The starting design is a 115-residue nanobody (VHH) modelled against a CENP-V/GFA domain-containing protein from Dothideomycetes. Every structure and effect described here comes from prediction, and no binding has been measured.

Target sequence: MEGGCFCGKVRYSVSGDPVAKALCHCLDCRKITGSTYSTNAIFPKDGFKLVSGTPKQHAVKADSGNTITSHFCGDCGSTMWRDGNAFPGMMVFKVGTFDDVNAFDKFKPGAELFAPERVSWVPEMEGAAQKKAMS

Starting design: QVQLVESGGGLVQAGGSLRLSCAASGFKSEILYMAWYRQAPGKEREWVAAIFVAFDEIKYADSVKGRFTISRDNAKNTVYLQMNSLKPEDTAVYYCYVEDDGGYWGQGTQVTVSA

The predicted pose of the binder on its target:
């Protein structure tokens, strides 16, 4: 799977199958995406390659003490993936930054994280596991 | 306090088997993620196998698929790594990792595979 930021300056590839696919309704994801939720595919970092460009990073510390880092294009602002020490060696890709026009269909979520935070006019996704927090 | 105690490492010949155990205690909440990592001399720590509890998913690194099996015993709060068909390149310190409202590492157990 190939992907990148909106302006095309940062390009990446990720190979293999995702270990998890989820919507996240948490408040951080709303701020990061400017949307009601984020759509995520989680891959081991082993298949990741930065093809061109250099993303910027923004790290935050969660109440658990875990660090979570957003990787984004410094020119256009697109957040492409997040990683952290909660799931060492894993990368959480924003599916909307994949190039494949069918990427959202390919990576249909199997779970909704922070489901109690779901905005009232967004329906529950049929067939997805409903989680109170991140798995 | 969360504590992780690893055991089962040792010296084994290529083609042999070992079973690693990780006994976990002192949890704050439900365990959401259980995994094995390894670190060979001069290399970074790498992911080997994981149980993603929330998704009912078990996943393996490509280098160990078909040879290693991760499992858990919920009654004993123990995570296992059955390692079969061992190769010299599997030589490393193996670490248990648990995510339970914070990440916790074991101290590591040495696995050495001789040719």
């Amino acid at each position: 799977m190939e992907g990148g930021c909106f302006c095309g300056k940062v390009r990446y590839s990720v190979s293999g199958d995702p270990v998890a696919k989820a919507l996240c309704h948490c408040l951080d994801c709303r701020k990061i995406t400017g949307s009601t939720y984020s759509t995520n595919a989680i891959f081991p970092k082993d298949g990741f390659k930065l093809v061109s460009g250099t993303p910027k990073q923004h790290a935050v510390k969660a109440d658990s003490g875990n660090t979570i880092t957003s990787h984004f294009c410094g020119d256009c602002g697109s957040t492409m993936w997040r990683d952290g020490n909660a799931f060492p060696g894993m990368m959480v890709f924003k599916v909307g930054t994949f190039d494949d026009v069918n990427a959202f269909d390919k990576f249909k979520p199997g779970a909704e994280l922070f489901a109690p935070e779901r905005v009232s006019w967004v329906p529950e996704m049929e067939g997805a596991a409903q989680k109170k927090a991140m798995s | 306090q969360v504590q992780l105690v690893e055991s089962g490492g040792g010296l084994v010949q290529a083609g042999g088997s070992l079973r690693l155990s990780c006994a976990a205690s002192g949890f704050k909440s439900e365990i959401l993620y259980m995994a094995w990592y390894r670190q060979a001399p001069g290399k970074e720590r790498e992911w080997v196998a994981a149980i993603f509890v929330a998704f009912d998913e078990i996943k393996y690194a490509d280098s160990v698929k078909g040879r290693f099996t991760i499992s858990r015993d919920n009654a004993k709060n123990t995570v296992y790594l059955q390692m079969n068909s061992l190769k010299p390149e599997d030589t490393a310190v193996y670490y248990c990792y648990v995510e339970d409202d914070g990440g916790y590492w074991g101290q590591g157990t040495q696995v050495t595979v001789s040719a």

Residues are numbered sequentially along each chain, without an antibody numbering scheme.

The binder's framework residues Y37 and W105, together with Y97 and E99 of CDR3, meet the target's N85–P88 loop and N66. Framework W47 rests on target P44 and M90. In CDR1, L32 touches target S135 and Y33 lies against F87. In CDR2, F52 and K59 contact target V19, A54 reaches S135, and F55 covers A20, A22 and A111.

Each design is compared with the parent sequence, meaning the best one so far.

## Design 1: G103H

Would ordering G103H, in CDR3, be expected to give a better binder than the parent sequence?

Result: No, a far worse binder is predicted. G103 only grazes target N66, and with histidine there the binder has no reliable placement. There may be little room for a side chain, or the loop may need glycine's flexibility.

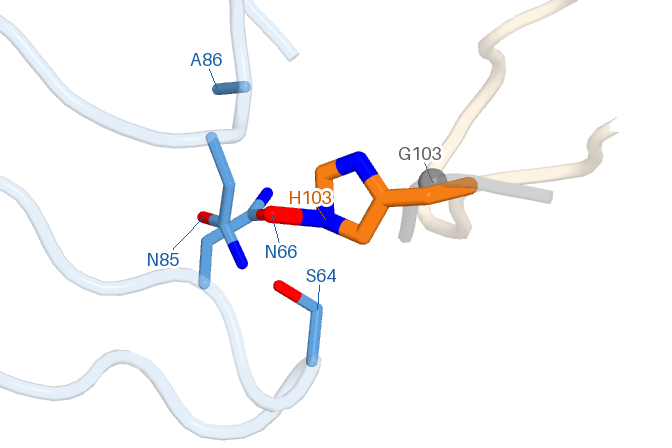
G103H near target S64, N66, N85 and A86, with the old side chain gray, the new one orange and target residues blue. The close-ups each come from a single predicted structure, whose polar contacts are dashed; a bond that most other predictions lack is treated as absent in the text.

## Design 2: Y97G

Does Y97G, in CDR3, compromise recognition of the target?

Result: Yes, predicted recognition is severely compromised. Y97 hydrogen-bonds to the backbone of target N85 and A86 and lies against A86 and P88. Glycine offers neither hydroxyl nor ring, which probably explains why no dependable complex emerges.

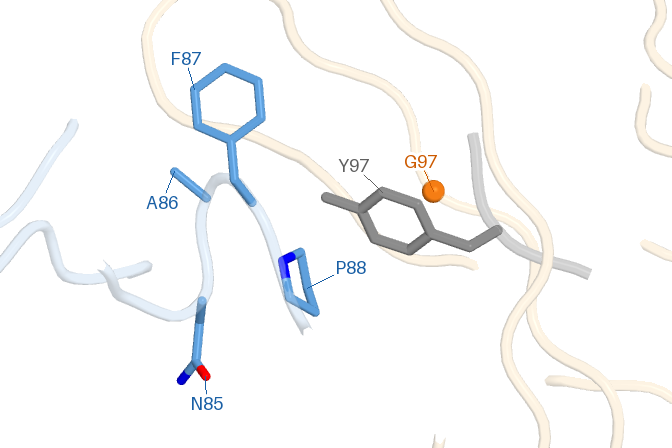
Y97G beside target N85, A86, F87 and P88.

## Design 3: Y33V

Would Y33V, in CDR1, be considered an affinity-maturing change?

Result: No, it erodes predicted affinity. Y33 meets target F87 ring to ring, whereas the valine design has an uncertain position on the target. Valine is hydrophobic but probably too short to replace that aromatic contact.

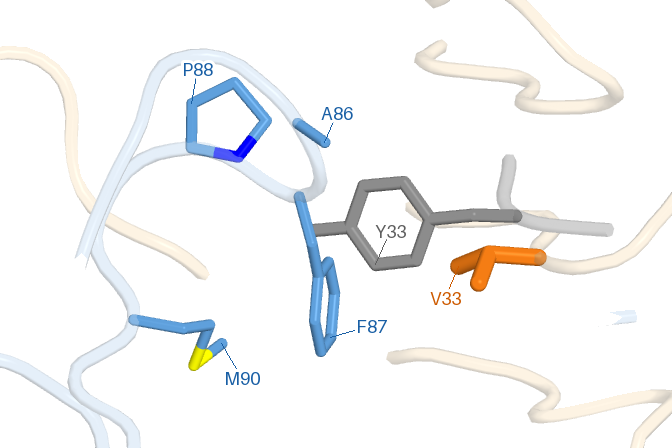
Y33V with target A86, F87, P88 and M90.

## Design 4: F52Y

Would the CDR2 mutation F52Y give a better binder?

Result: No, a much worse one is expected. F52 sits against target V19, and adding just a hydroxyl leaves the binding mode unresolved. A polar group may be hard to accommodate in these nonpolar surroundings.

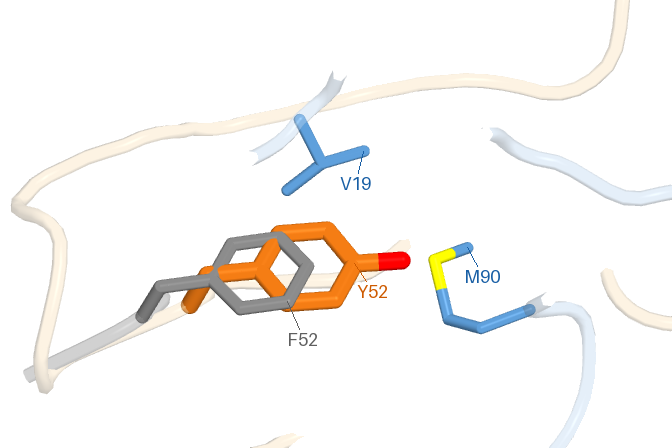
F52Y near target V19 and M90.

## Design 5: K59I

Does K59I, in CDR2, compromise recognition?

Result: No, recognition is predicted to improve. Both lysine and isoleucine contact target V19, but an uncharged, branched hydrocarbon plausibly suits valine better. The binder's F52 also gains contact with target F87. K59I enters the parent sequence.

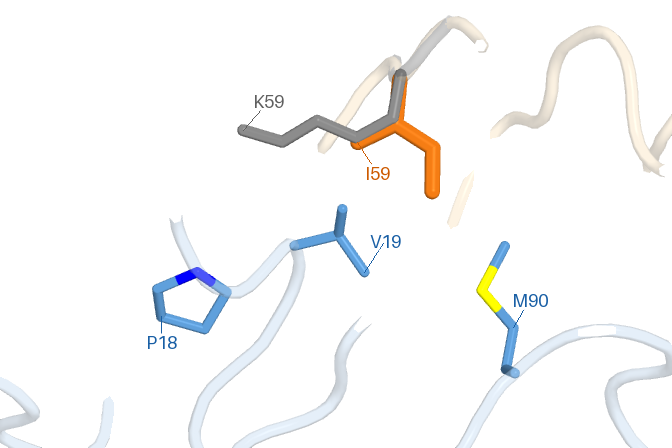
K59I alongside target P18, V19 and M90.

## Design 6: D101L

Would D101L, in CDR3, count as affinity maturation?

Result: No, computed affinity falls. D101 brushes target S64, while L101 hydrogen-bonds to it through its own backbone. Elsewhere in the binder, E99 trades its hydrogen bond to target N66 for contact with F87 and a bond to that residue's backbone. Y97 loses both its bond and its packing with target A86. These losses appear to outweigh the gains.

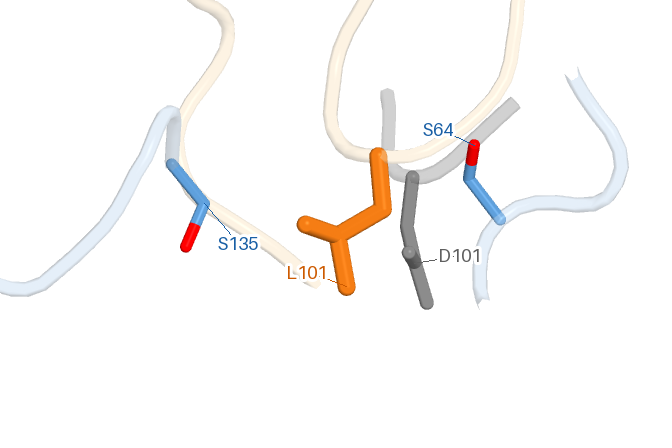
D101L with target S64 and S135.

## Design 7: G103Y

Would ordering G103Y, in CDR3, give a better binder?

Result: No, the prediction is a far worse binder. Where glycine scarcely reaches target N66, tyrosine presses against N66 and N85 and hydrogen-bonds to N85. The binder's A54 also gains contact with target S135. However, Y97 again loses its bond and packing with target A86, suggesting that bulk at 103 disturbs a more valuable interaction.

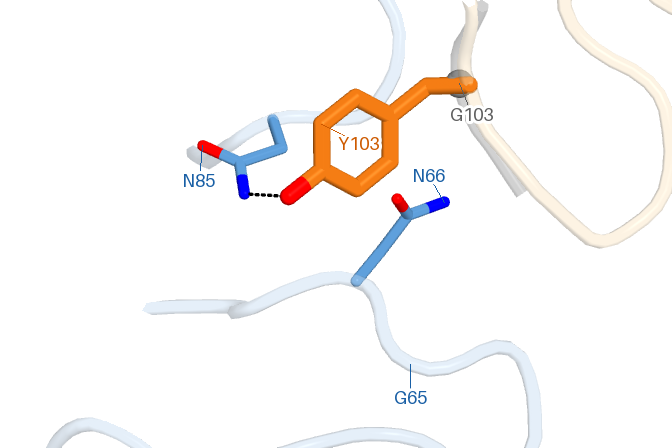
G103Y near target G65, N66 and N85.

## Design 8: F55L

Does F55L, in CDR2, compromise recognition?

Result: Yes, modelled recognition suffers. In the parent sequence, F55 spans a hydrophobic patch on the target's strands, made of A20, A22, I42, A111 and L113. Leucine only skims A20 and A111, so the patch seems to need the reach and breadth of a ring.

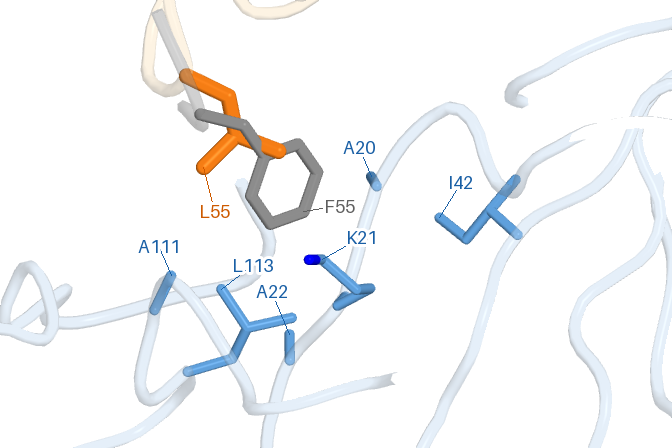
F55L among target A20, K21, A22, I42, A111 and L113.

## Design 9: A54W

Would A54W, in CDR2, be an affinity-maturing change?

Result: No, it sharply erodes predicted affinity. A54 lies just within reach of target A111, A129 and K131. Tryptophan engages F87, L113, K131 and M134, and the binder's E99 gains a hydrogen bond to the F87 backbone. Yet Y97 loses its bond and packing with target A86. The large ring may shift the binder enough to loosen CDR3.

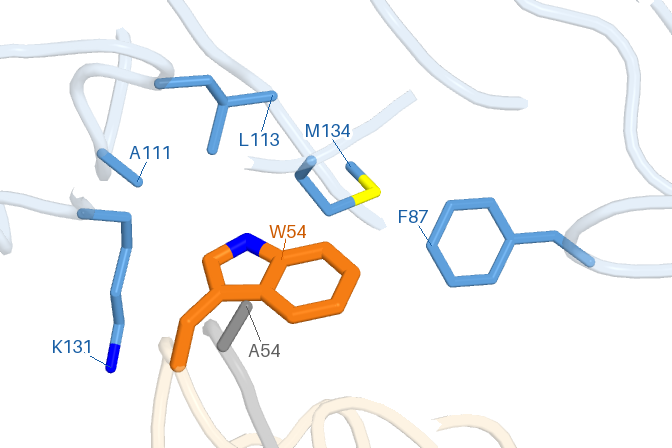
A54W with target F87, A111, L113, K131 and M134.

## Design 10: A54I

Would A54I, at the same position, give a better binder?

Result: Yes, a better binder is predicted. In place of alanine's glancing contacts, isoleucine nestles against target L113, M134 and S135, and its backbone hydrogen-bonds to K131. Y97 keeps its hold, suggesting that a medium-sized hydrophobic side chain fills this space without displacing the binder. A54I joins K59I in the parent sequence.

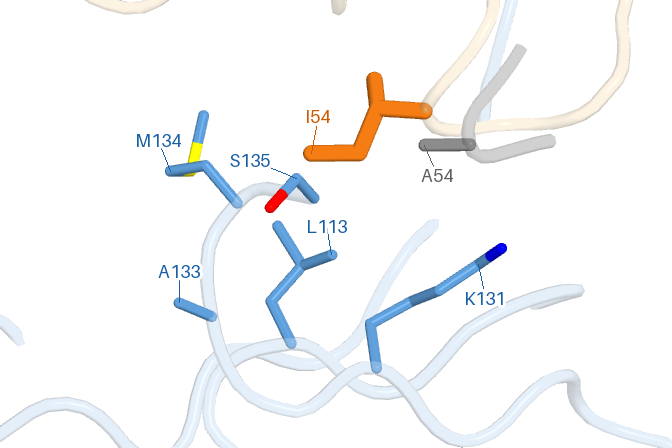
A54I with target L113, K131, A133, M134 and S135.

## Design 11: F52L

Does F52L, in CDR2, compromise recognition?

Result: Yes, recognition is expected to suffer badly. F52 now rests against target F87, and with leucine the binder finds no well-defined position. Since tyrosine also fares poorly, this site appears to prefer a ring that is entirely nonpolar.

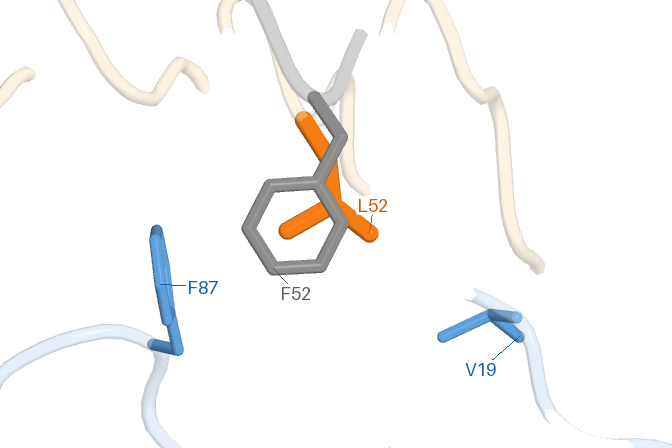
F52L near target V19 and F87.

## Design 12: L32K

Would L32K, in CDR1, be considered affinity-maturing?

Result: Yes, it raises predicted affinity. Leucine and lysine both contact target M134 and S135, so the local contacts do not explain the gain. The binder's I54 picks up target F87, which may contribute. Lysine may also suit this site by laying its flexible chain along the target while its charge stays in water. L32K is carried forward in the parent sequence.

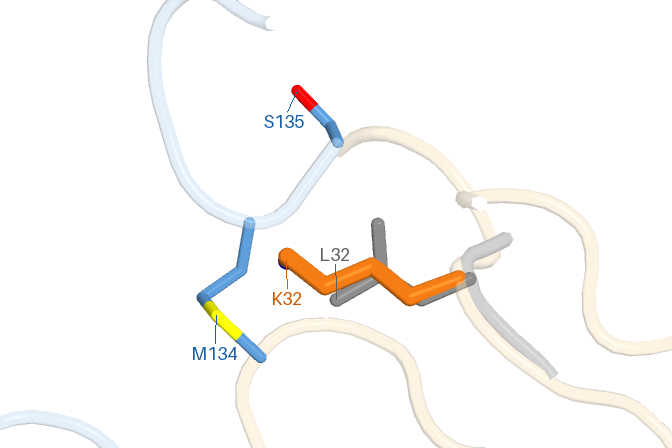
L32K beside target M134 and S135.

## Design 13: K32F

Would ordering K32F, in CDR1, give a better binder?

Result: No, it is predicted to bind worse. Phenylalanine touches target A133 in place of lysine's M134 and S135, while the binder's I54 exchanges target F87 for L113. A rigid ring seems less able to follow the end of the target chain.

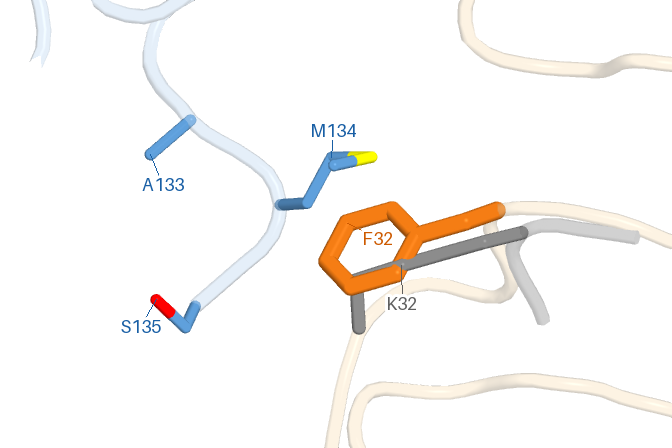
K32F with target A133, M134 and S135.

## Design 14: Y97L

Does Y97L, in CDR3, compromise recognition?

Result: Yes, the modelled loss is large. Leucine keeps contact with target P88 but gives up tyrosine's packing with A86 and its hydrogen bonds to the N85 and A86 backbone. The binder's D101 swaps packing against target S64 for a hydrogen bond from its own backbone. Hydrophobic contact alone appears insufficient at 97.

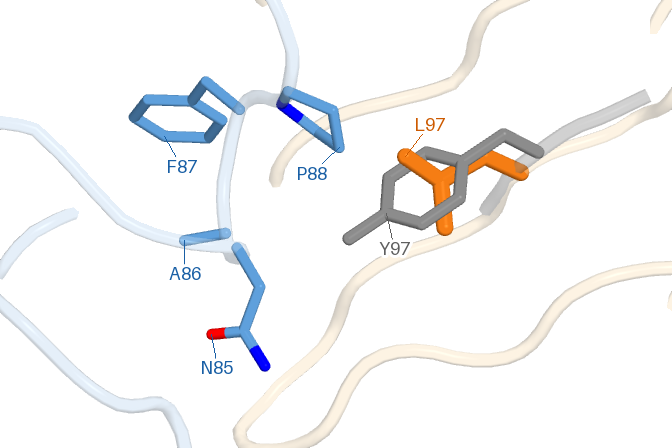
Y97L beside target N85, A86, F87 and P88.

## Design 15: Y97K

Would Y97K, in CDR3, mature affinity?

Result: No, predicted affinity drops steeply. Tyrosine's hold on target N85, A86 and P88 gives way to a complex that cannot be placed with confidence. Lysine can donate hydrogen bonds, but it is charged and flexible. Taken with glycine and leucine, this suggests that the loop favors a ring and hydroxyl together.

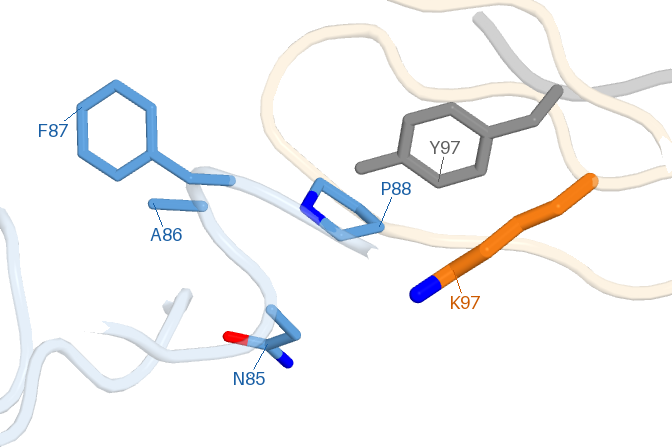
Y97K beside target N85, A86, F87 and P88.

## The final design

The best design overall is design 12, which carries L32K, A54I and K59I. It is predicted to be far better than the starting design, and its modelled interface is well defined.

Final sequence: QVQLVESGGGLVQAGGSLRLSCAASGFKSEIKYMAWYRQAPGKEREWVAAIFVIFDEIIYADSVKGRFTISRDNAKNTVYLQMNSLKPEDTAVYYCYVEDDGGYWGQGTQVTVSA

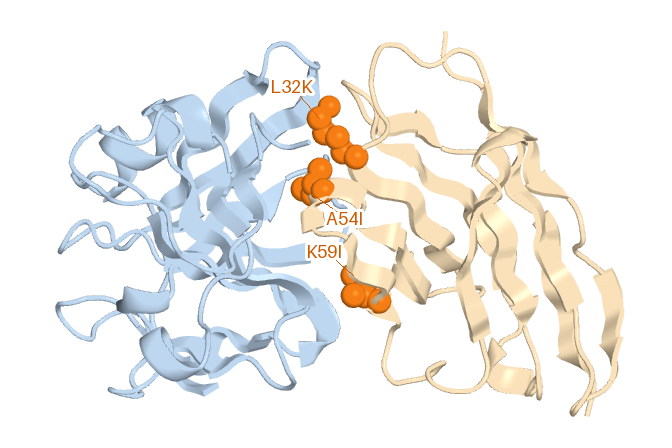
The whole final complex, with the target pale blue, the binder pale orange and the side chains that differ from the start as orange spheres.

## What this target wants

The predictions favor a firm hold on the target's N85–P88 loop. That means tyrosine at binder position 97 for the backbone hydrogen bonds, with Y33 and a nonpolar ring at 52 against target F87. The binder's Y37, W105 and E99 also meet this loop, and W47 covers target P44 and M90, although these positions are untested.

On the target's hydrophobic strands, the predictions favor phenylalanine at binder position 55 and isoleucine at 59, against V19. Toward target M134 and S135, they favor isoleucine at 54 and lysine at 32. Binder E46 remains close to the like-charged target D46, a possible repulsion that no design probes.

The predictions argue against shrinking the aromatic residues at binder positions 33, 52, 55 and 97, adding a hydroxyl at 52, or putting lysine at 97. They also disfavor phenylalanine at 32, tryptophan at 54, leucine at 101 and bulky replacements for G103. Every design that gains new contacts while pulling the binder's Y97 away from target A86 is predicted to bind worse.